The binder covers a largely helical surface of a UPF0147 family protein from a Candidatus Woesearchaeota archaeon, where acidic side chains lie beside an exposed tryptophan and an arginine. Nothing here was made or tested; structures and binding effects alike are computed.

Target sequence: MQNTVNTVDTIVGMLSQIQEDFSVPKSIRDKIKSTISILADSGADATIKCDRSLQELDDIASDPAIPVYIRTQIWNILSILESDK

Starting antibody Fv: VH: DVQLQESGPSLVKPSQTLSLTCSVTGDSITNGVWSWIRKFPGNRLEYMGFVFYDDFAVYNPSLKSRISITRDTSKNQYYLDLNSVTTEDTATYYCANYKLTYWGQGTLVTVSA VL: DIVLTQSPATLSVTPGNSVSLSCRASQSKSRLFHWYQQKSHESPRLLIKYASQLESGIPSRFSGSGSGTDFTLSINSVETEDFGMYFCQQRSVYFSTFGGGTKLEIK

Modelled complex:
């Protein structure tokens, strides 16, 4: 997966925008922060980071506290993660 | 604490619409994402689709033209409508939350002339 | 279109022995993988989520492993209450499929 690093950077950027959006409940922003930390871990294998991030984002995607416009962004991120193996 | 129960007809004729209700107690349906699953004779399970708190629904592509999942928050219920049924739609129908951690008891629907 | 193939179709075991149930995906893109138990006249119950995470309230004798296309549910020291059907599931954001099931029965 030669493009995995570039994909990870793109996803971190998308997640950071959500984490900085204060109309998003704190509980969701905290989970996003955790996901960013997983993806930013330079000591972990890229495939492992993507798998763990996918699991956390799947939990977030079905959370009813998510504003509708954020749900679309989370689903786009999930689609990127699922396709970049 | 969360309980789901299916209700509706046990017998439907071919070409008709199968309509089922899931009643949810112990939580508001606005606090979750709610799905329908069916189990065919021979133990094959099929995920049919789900509906969000805002009526956004996602359906199994094989059912897309025939299925509708809707909800009524005032009754704390959500619904399955499956159009143009055939005998191949005979199955036990389950309602469940999105993550499938809470399931109803299931209701057998037979499609027969 | 991801097909999940479970094997064996039926597994006979004496209580106290350990078993492993197999689920193989037709494509390696599926990674949200779950295992369910369904006993006679009951609704399915989630056992393992995300291939290896034990669901709350499920006995620790159940465990899951695997990645890519090959996934395994293991039951250490099978108890009489464990007999029934076992299903694997893959889920993507937009689509989900189940395996055909493995029946675990008393030998």
């Amino acid at each position: 997966m030669q493009n995995t690093v570039n994909t990870v950077d793109t996803i971190v950027g998308m997640l950071s925008q959500i984490q900085e959006d204060f109309s998003v409940p704190k509980s969701i922003r905290d989970k996003i922060k955790s996901t960013i930390s997983i993806l930013a871990d330079s000591g972990a294998d890229a495939t492992i980071k993507c798998d763990r991030s996918l699991q956390e984002l799947d939990d977030i995607a079905s959370d009813p506290a998510i504003p509708v416009y954020i749900r679309t962004q989370i689903w786009n991120i999930l689609s990127i993660l699922e396709s970049d193996k | 604490d969360v309980q789901l129960q299916e209700s509706g007809p046990s017998l439907v004729k071919p070409s008709q619409t199968l309509s089922l209700t899931c009643s949810v107690t112990g939580d508001s349906i606005t606090n979750g994402v709610w799905s329908w699953i069916r189990k065919f004779p021979g133990n094959r399970l099929e995920y049919m689709g789900f509906v969000f708190y805002d009526d956004f629904a996602v359906y199994n592509p094989s059912l897309k033209s025939r299925i509708s999942i809707t909800r009524d928050t005032s009754k704390n219920q959500y619904y399955l409508d499956l159009n143009s049924v055939t005998t191949e739609d005979t199955a036990t129908y389950y309602c469940a939350n999105y993550k499938l951690t809470y399931w109803g008891q299931g209701t057998l629907v037979t499609v027969s002339a | 279109d991801i097909v999940l193939t479970q094997s064996p179709a039926t597994l006979s075991v004496t209580p106290g022995n350990s078993v492993s149930l197999s689920c193989r995906a037709s494509q390696s893109k599926s990674r949200l993988f779950h295992w369910y138990q369904q006993k006679s006249h009951e609704s399915p119950r989630l056992l393992i989520k995300y291939a290896s995470q034990l669901e709350s309230g499920i006995p620790s004798r159940f465990s899951g492993s695997g990645s890519g296309t090959d996934f395994t549910l293991s039951i250490n020291s099978v108890e009489t209450e464990d007999f029934g059907m076992y299903f694997c599931q893959q889920r993507s954001v937009y689509f989900s499929t189940f395996g055909g099931g493995t029946k675990l029965e008393i030998k």

Numbering runs sequentially along each chain, and residues without a heavy-chain or light-chain label belong to the target.

The first round combines heavy-chain Phe56→Glu and Lys99→Asn. The phenylalanine rests against Arg71, and the lysine forms salt bridges with Asp58 and Asp59. Taken together, the substitutions are predicted to disfavor binding strongly. No reliable pose emerges, perhaps because aromatic packing and charge pairing disappear at once.

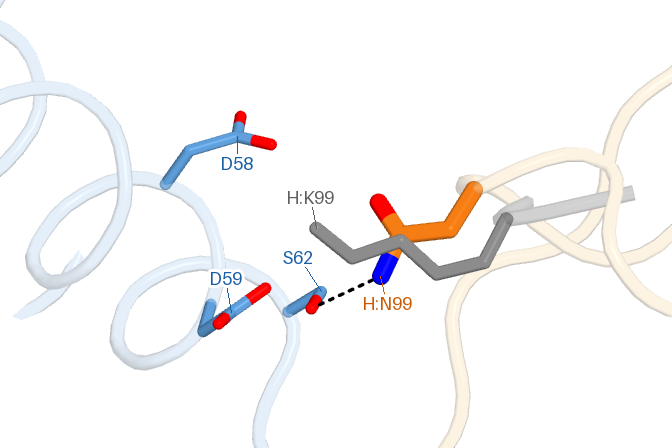
Heavy-chain Lys99→Asn beside Asp58, Asp59 and Ser62, with the old side chain gray, the new one orange and target residues blue. Throughout, dashed lines are the polar contacts of just the one model drawn; the text counts only contacts that most of the models share.

Heavy-chain Lys99→Trp removes the same salt bridges, alongside heavy-chain Phe52→Leu, whose original ring lies against Arg71 and Trp75. I'd call the pair a predicted winner, and it becomes the working design. The new tryptophan hydrogen-bonds to the Asp58 backbone and packs against Ala61, Ser62 and Arg71, while the leucine only grazes Trp75. The pose shifts: heavy-chain Asn31 reaches Val68 and Arg71, and heavy-chain Asp54 loses its salt bridge to Arg71. The indole's broad contact plausibly outweighs the lost charge pairs.

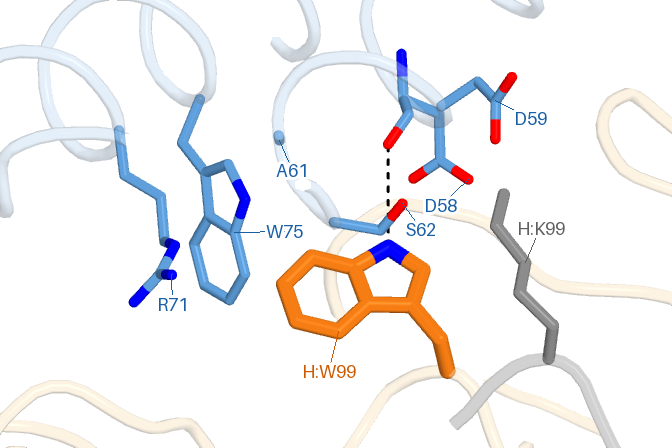
Heavy-chain Lys99→Trp among Asp58, Asp59, Ala61, Ser62, Arg71 and Trp75.

Next come heavy-chain Thr101→Val and light-chain Arg31→Ser and Ser92→Asn. The threonine makes no steady contact and the serine brushes Glu82; the arginine pairs with Asp51 and lies against Leu54 and the like-charged Lys85. The computed call is favorable, and all three are kept. The new residues add no steady contacts, so relief of repulsion from Lys85 is one possible explanation.

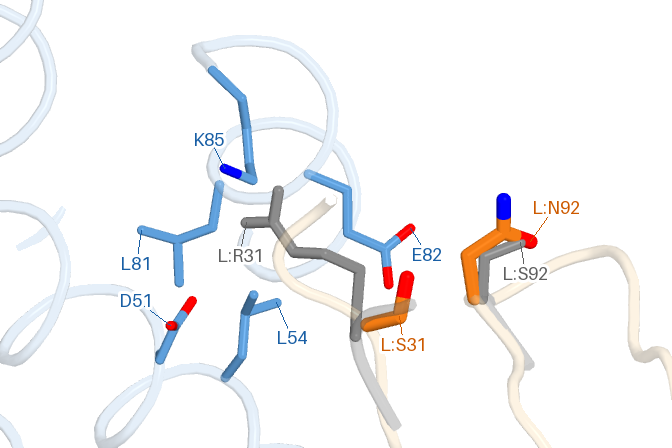
Light-chain Arg31→Ser and Ser92→Asn near Asp51, Leu54, Leu81, Glu82 and Lys85.

Heavy-chain Asn31→Ser and Val33→Lys replace an asparagine that touches Val68 and hydrogen-bonds to Arg71 through its own backbone, and a valine lying against Trp75. Together they are predicted to weaken binding greatly. The serine makes only glancing contact. The lysine still meets Trp75, but heavy-chain Phe50 and Tyr98 and light-chain Val93 lose it, suggesting that a long, charged side chain disrupts this hydrophobic cluster.

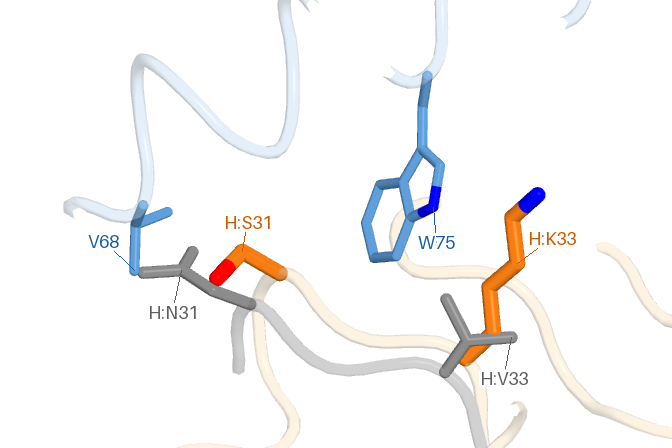
Heavy-chain Asn31→Ser and Val33→Lys with Val68 and Trp75, the old binder overlaid on the new pose.

Light-chain Leu32→Ile and Arg91→Tyr alter a leucine packed against Leu54, Gln55 and Asp58 and an arginine paired with Asp58. I'd call this a heavy loser for predicted binding. The complex cannot be modelled with confidence. Tyrosine cannot balance the aspartate's charge, and the differently branched isoleucine may also fit poorly.

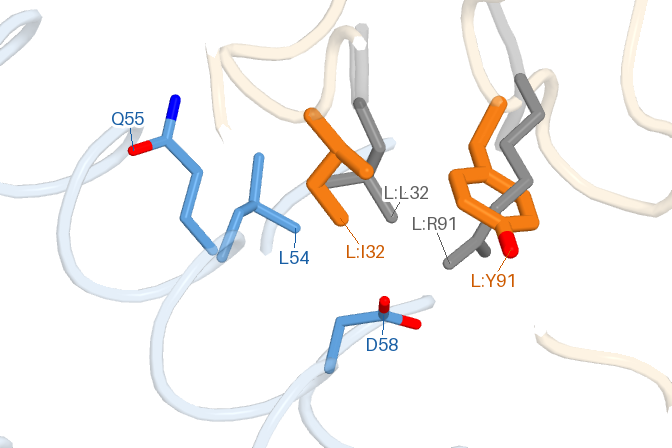
Light-chain Leu32→Ile and Arg91→Tyr overlaid on the earlier pose, with Leu54, Gln55 and Asp58.

Heavy-chain Asn31→Met revisits the contact with Val68 and Arg71, while light-chain Lys49→Asp replaces a framework lysine paired with Asp59. The predicted effect on binding is strongly unfavorable. No dependable pose remains; turning a salt bridge into an encounter between negative charges is a likely contributor.

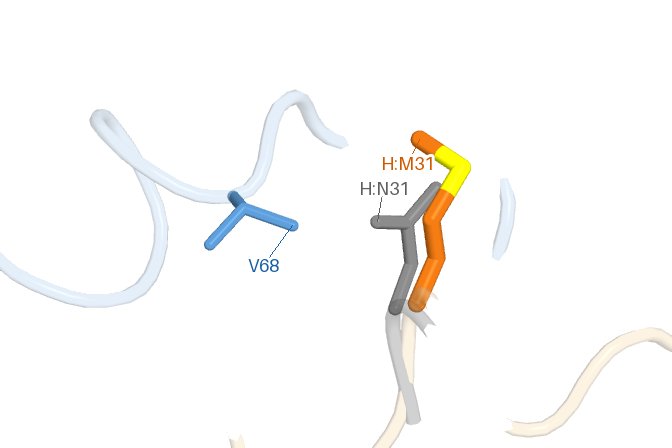
Heavy-chain Asn31→Met overlaid on the earlier pose, with Val68.

Heavy-chain Asn31→Val, at that same site, accompanies light-chain Leu32→His, at the contact with Leu54, Gln55 and Asp58. In combination they appear, by computation, to disfavor binding sharply. The placement is uncertain. A polar imidazole may suit Leu54 poorly, although the loss of the asparagine could matter as much.

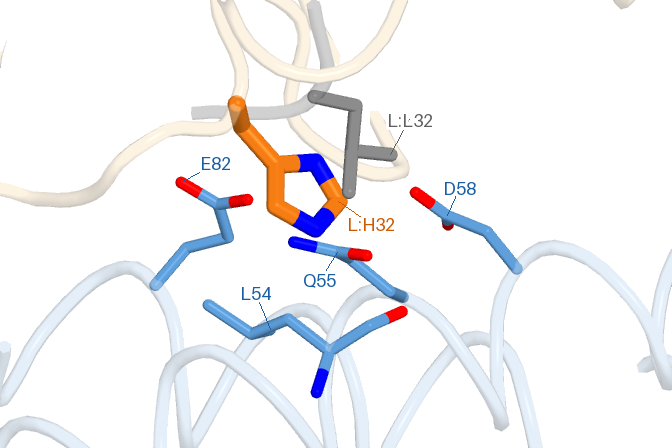
Light-chain Leu32→His with Leu54, Gln55, Asp58 and Glu82.

Light-chain Ala51→Val and Glu55→Met change residues with no steady hold on the target. I'd call them a winner for modelled binding, and both enter the working design. The valine skims Gln55, the methionine makes no lasting contact, and light-chain Ser31 gains a hydrogen bond to Gln55. The benefit may be indirect, through loop positioning or less negative charge facing an acidic surface.

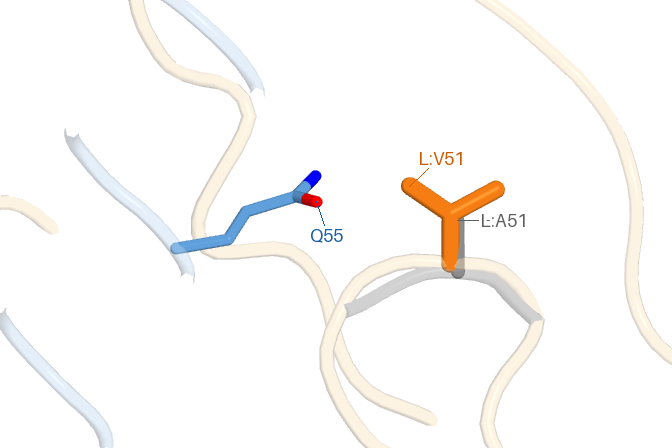
Light-chain Ala51→Val beside Gln55.

Heavy-chain Tyr98→Ser and light-chain Tyr50→Ser each remove a ring. The first lies against Trp75; the second spans Gln55, Asp58 and Asp59, hydrogen-bonding to Asp58 and the Asp59 backbone. The computed verdict is strongly unfavorable. No convincing pose is found, probably because serine keeps a hydroxyl but lacks tyrosine's reach and packing surface.

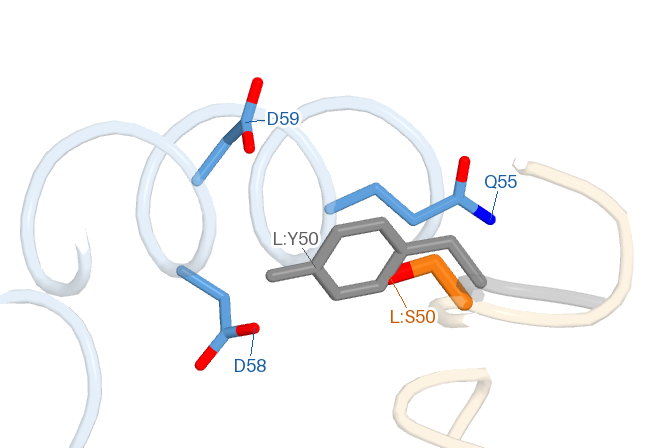
Light-chain Tyr50→Ser with Gln55, Asp58 and Asp59.

Heavy-chain Thr30→Ala and Tyr53→Asn are joined by light-chain Gln53→Thr. Of the old residues, only the tyrosine has a steady contact, with Val68. As a set they are predicted to be roughly binding-neutral, and are not kept. None of the replacements engages the target, and heavy-chain Asn31 also leaves Val68, suggesting that these peripheral contacts contribute little.

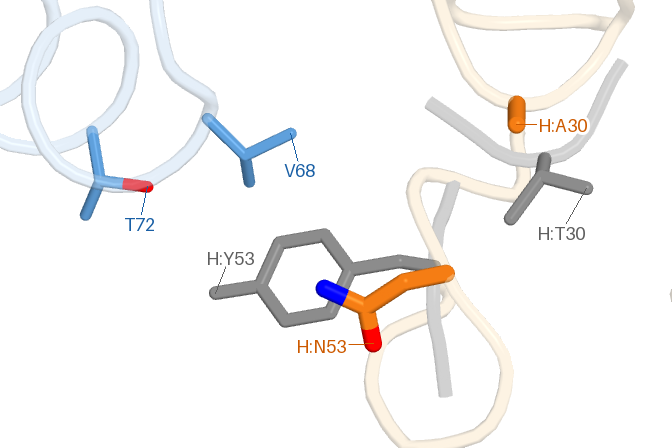
Heavy-chain Tyr53→Asn and Thr30→Ala near Val68 and Thr72.

Heavy-chain Gly32→Asp changes a glycine that just reaches Arg71, and light-chain Ser31→Gln a serine now hydrogen-bonded to Gln55 and the Asp51 backbone. I'd call the pair a major loser in the predictions. The aspartate gains a salt bridge to Arg71, but the glutamine scarcely meets Gln55. Gains elsewhere, at Ser79 and Glu82, apparently cannot offset losing the serine's close fit or the glycine's flexibility.

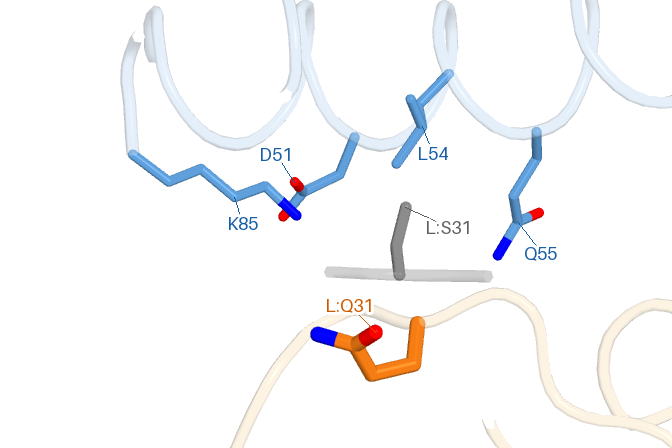
Light-chain Ser31→Gln with Asp51, Leu54, Gln55 and Lys85.

Heavy-chain Val33→Ile enlarges a residue resting on Arg71 and Trp75, while light-chain Tyr50→Asn replaces the ring across Gln55, Asp58 and Asp59. The call on expected binding is markedly unfavorable. Isoleucine retains only Trp75. Asparagine touches Gln55 and hydrogen-bonds to Asp59 but misses Asp58, and light-chain Ser31 loses Gln55, so a small amide seems unable to hold this patch together.

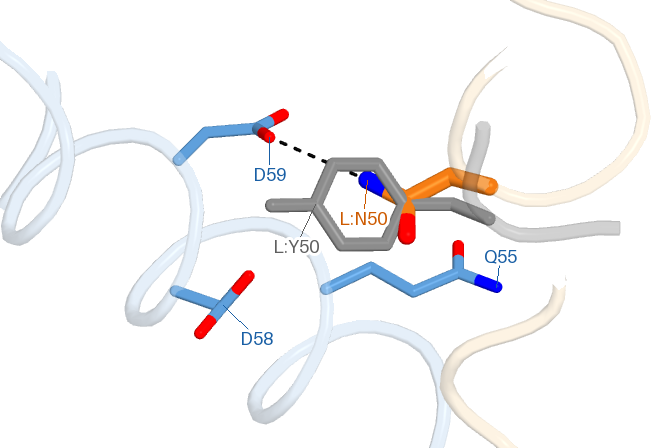
Light-chain Tyr50→Asn with Gln55, Asp58 and Asp59.

Heavy-chain Leu52→Phe restores the starting residue where leucine now meets Trp75, and light-chain Arg91→Asn removes the salt bridge to Asp58. Jointly they are predicted to disfavor binding severely. The model finds no trustworthy pose. Both variants lacking this arginine fare badly, which points to its charge, though neither isolates it.

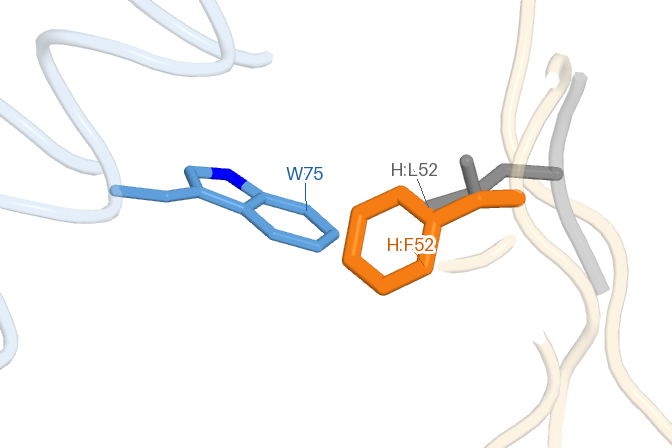
Heavy-chain Leu52→Phe overlaid on the earlier pose, with Trp75.

Heavy-chain Tyr53→Asn returns, now with heavy-chain Asp54→Glu and Ala57→Thr. The tyrosine lies against Val68; the others have no steady contact. I'd call this a predicted winner, and all three are carried forward. The asparagine only grazes Val68 and the other replacements stay clear, but heavy-chain Leu52 moves from Trp75 to Val68, and heavy-chain Phe56 settles against Thr72 and Trp75. This repacking may explain the gain, which cannot be credited to the asparagine alone, given its earlier neutral combination.

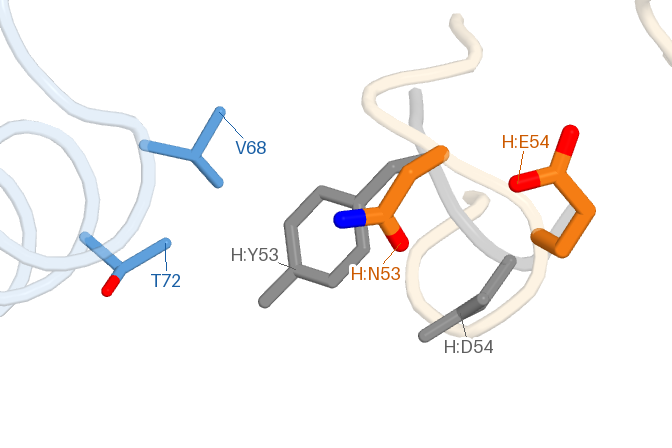
Heavy-chain Tyr53→Asn and Asp54→Glu near Val68 and Thr72.

Heavy-chain Thr30→Pro and light-chain Tyr50→Met and Asn92→Pro follow. The threonine brushes Val68, the asparagine brushes Glu82, and the tyrosine covers Gln55 and hydrogen-bonds to Asp58 and Asp59. The computed call is strongly unfavorable. No pose is well supported: methionine cannot supply those hydrogen bonds, and the prolines may distort their loops.

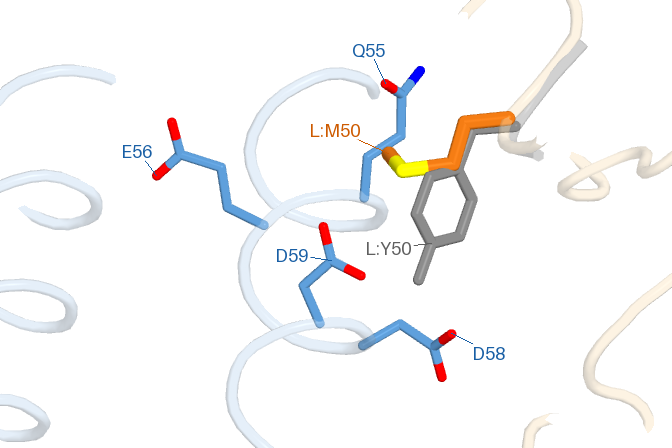
Light-chain Tyr50→Met overlaid on the earlier pose, with Gln55, Glu56, Asp58 and Asp59.

The best design overall has a confidently modelled interface and is predicted to bind far better than the start. It carries heavy-chain Phe52→Leu, Tyr53→Asn, Asp54→Glu, Ala57→Thr, Lys99→Trp and Thr101→Val, with light-chain Arg31→Ser, Ala51→Val, Glu55→Met and Ser92→Asn.

Final sequence: VH: DVQLQESGPSLVKPSQTLSLTCSVTGDSITNGVWSWIRKFPGNRLEYMGFVLNEDFTVYNPSLKSRISITRDTSKNQYYLDLNSVTTEDTATYYCANYWLVYWGQGTLVTVSA VL: DIVLTQSPATLSVTPGNSVSLSCRASQSKSSLFHWYQQKSHESPRLLIKYVSQLMSGIPSRFSGSGSGTDFTLSINSVETEDFGMYFCQQRNVYFSTFGGGTKLEIK

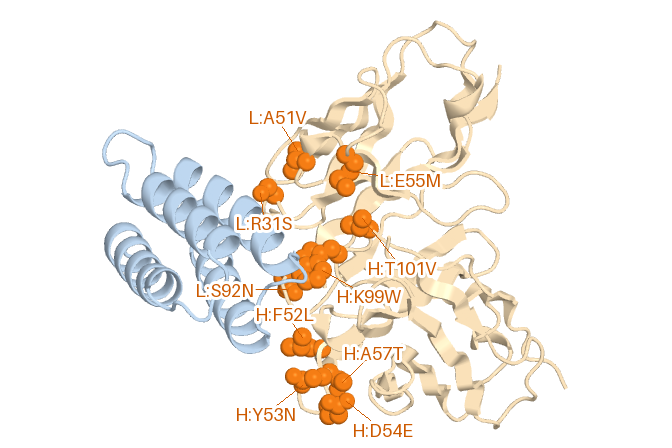
The final complex, with the target pale blue, the binder pale orange and side chains that differ from the start as orange spheres.

Although no substitution was tried alone, the predictions favor a binder that serves two neighboring patches. Around Trp75 they favor aromatic and aliphatic packing from heavy-chain Val33, Phe50, Phe56 and Tyr98 and light-chain Val93, with heavy-chain Trp99 reaching across to Asp58 and heavy-chain Asn31 retained beside Arg71. At Asp58 and Asp59 they favor the positive charges of light-chain Arg91 and Lys49 and the ring and hydroxyl of light-chain Tyr50, flanked by light-chain Leu32 against Leu54 and the small, polar light-chain Ser31 at Asp51 and Gln55. They argue against putting charge into the cluster around Trp75, facing the aspartates with another acid, replacing the contacting tyrosines at heavy-chain 98 and light-chain 50, or giving up close packing and hydrogen bonds for an extra salt bridge.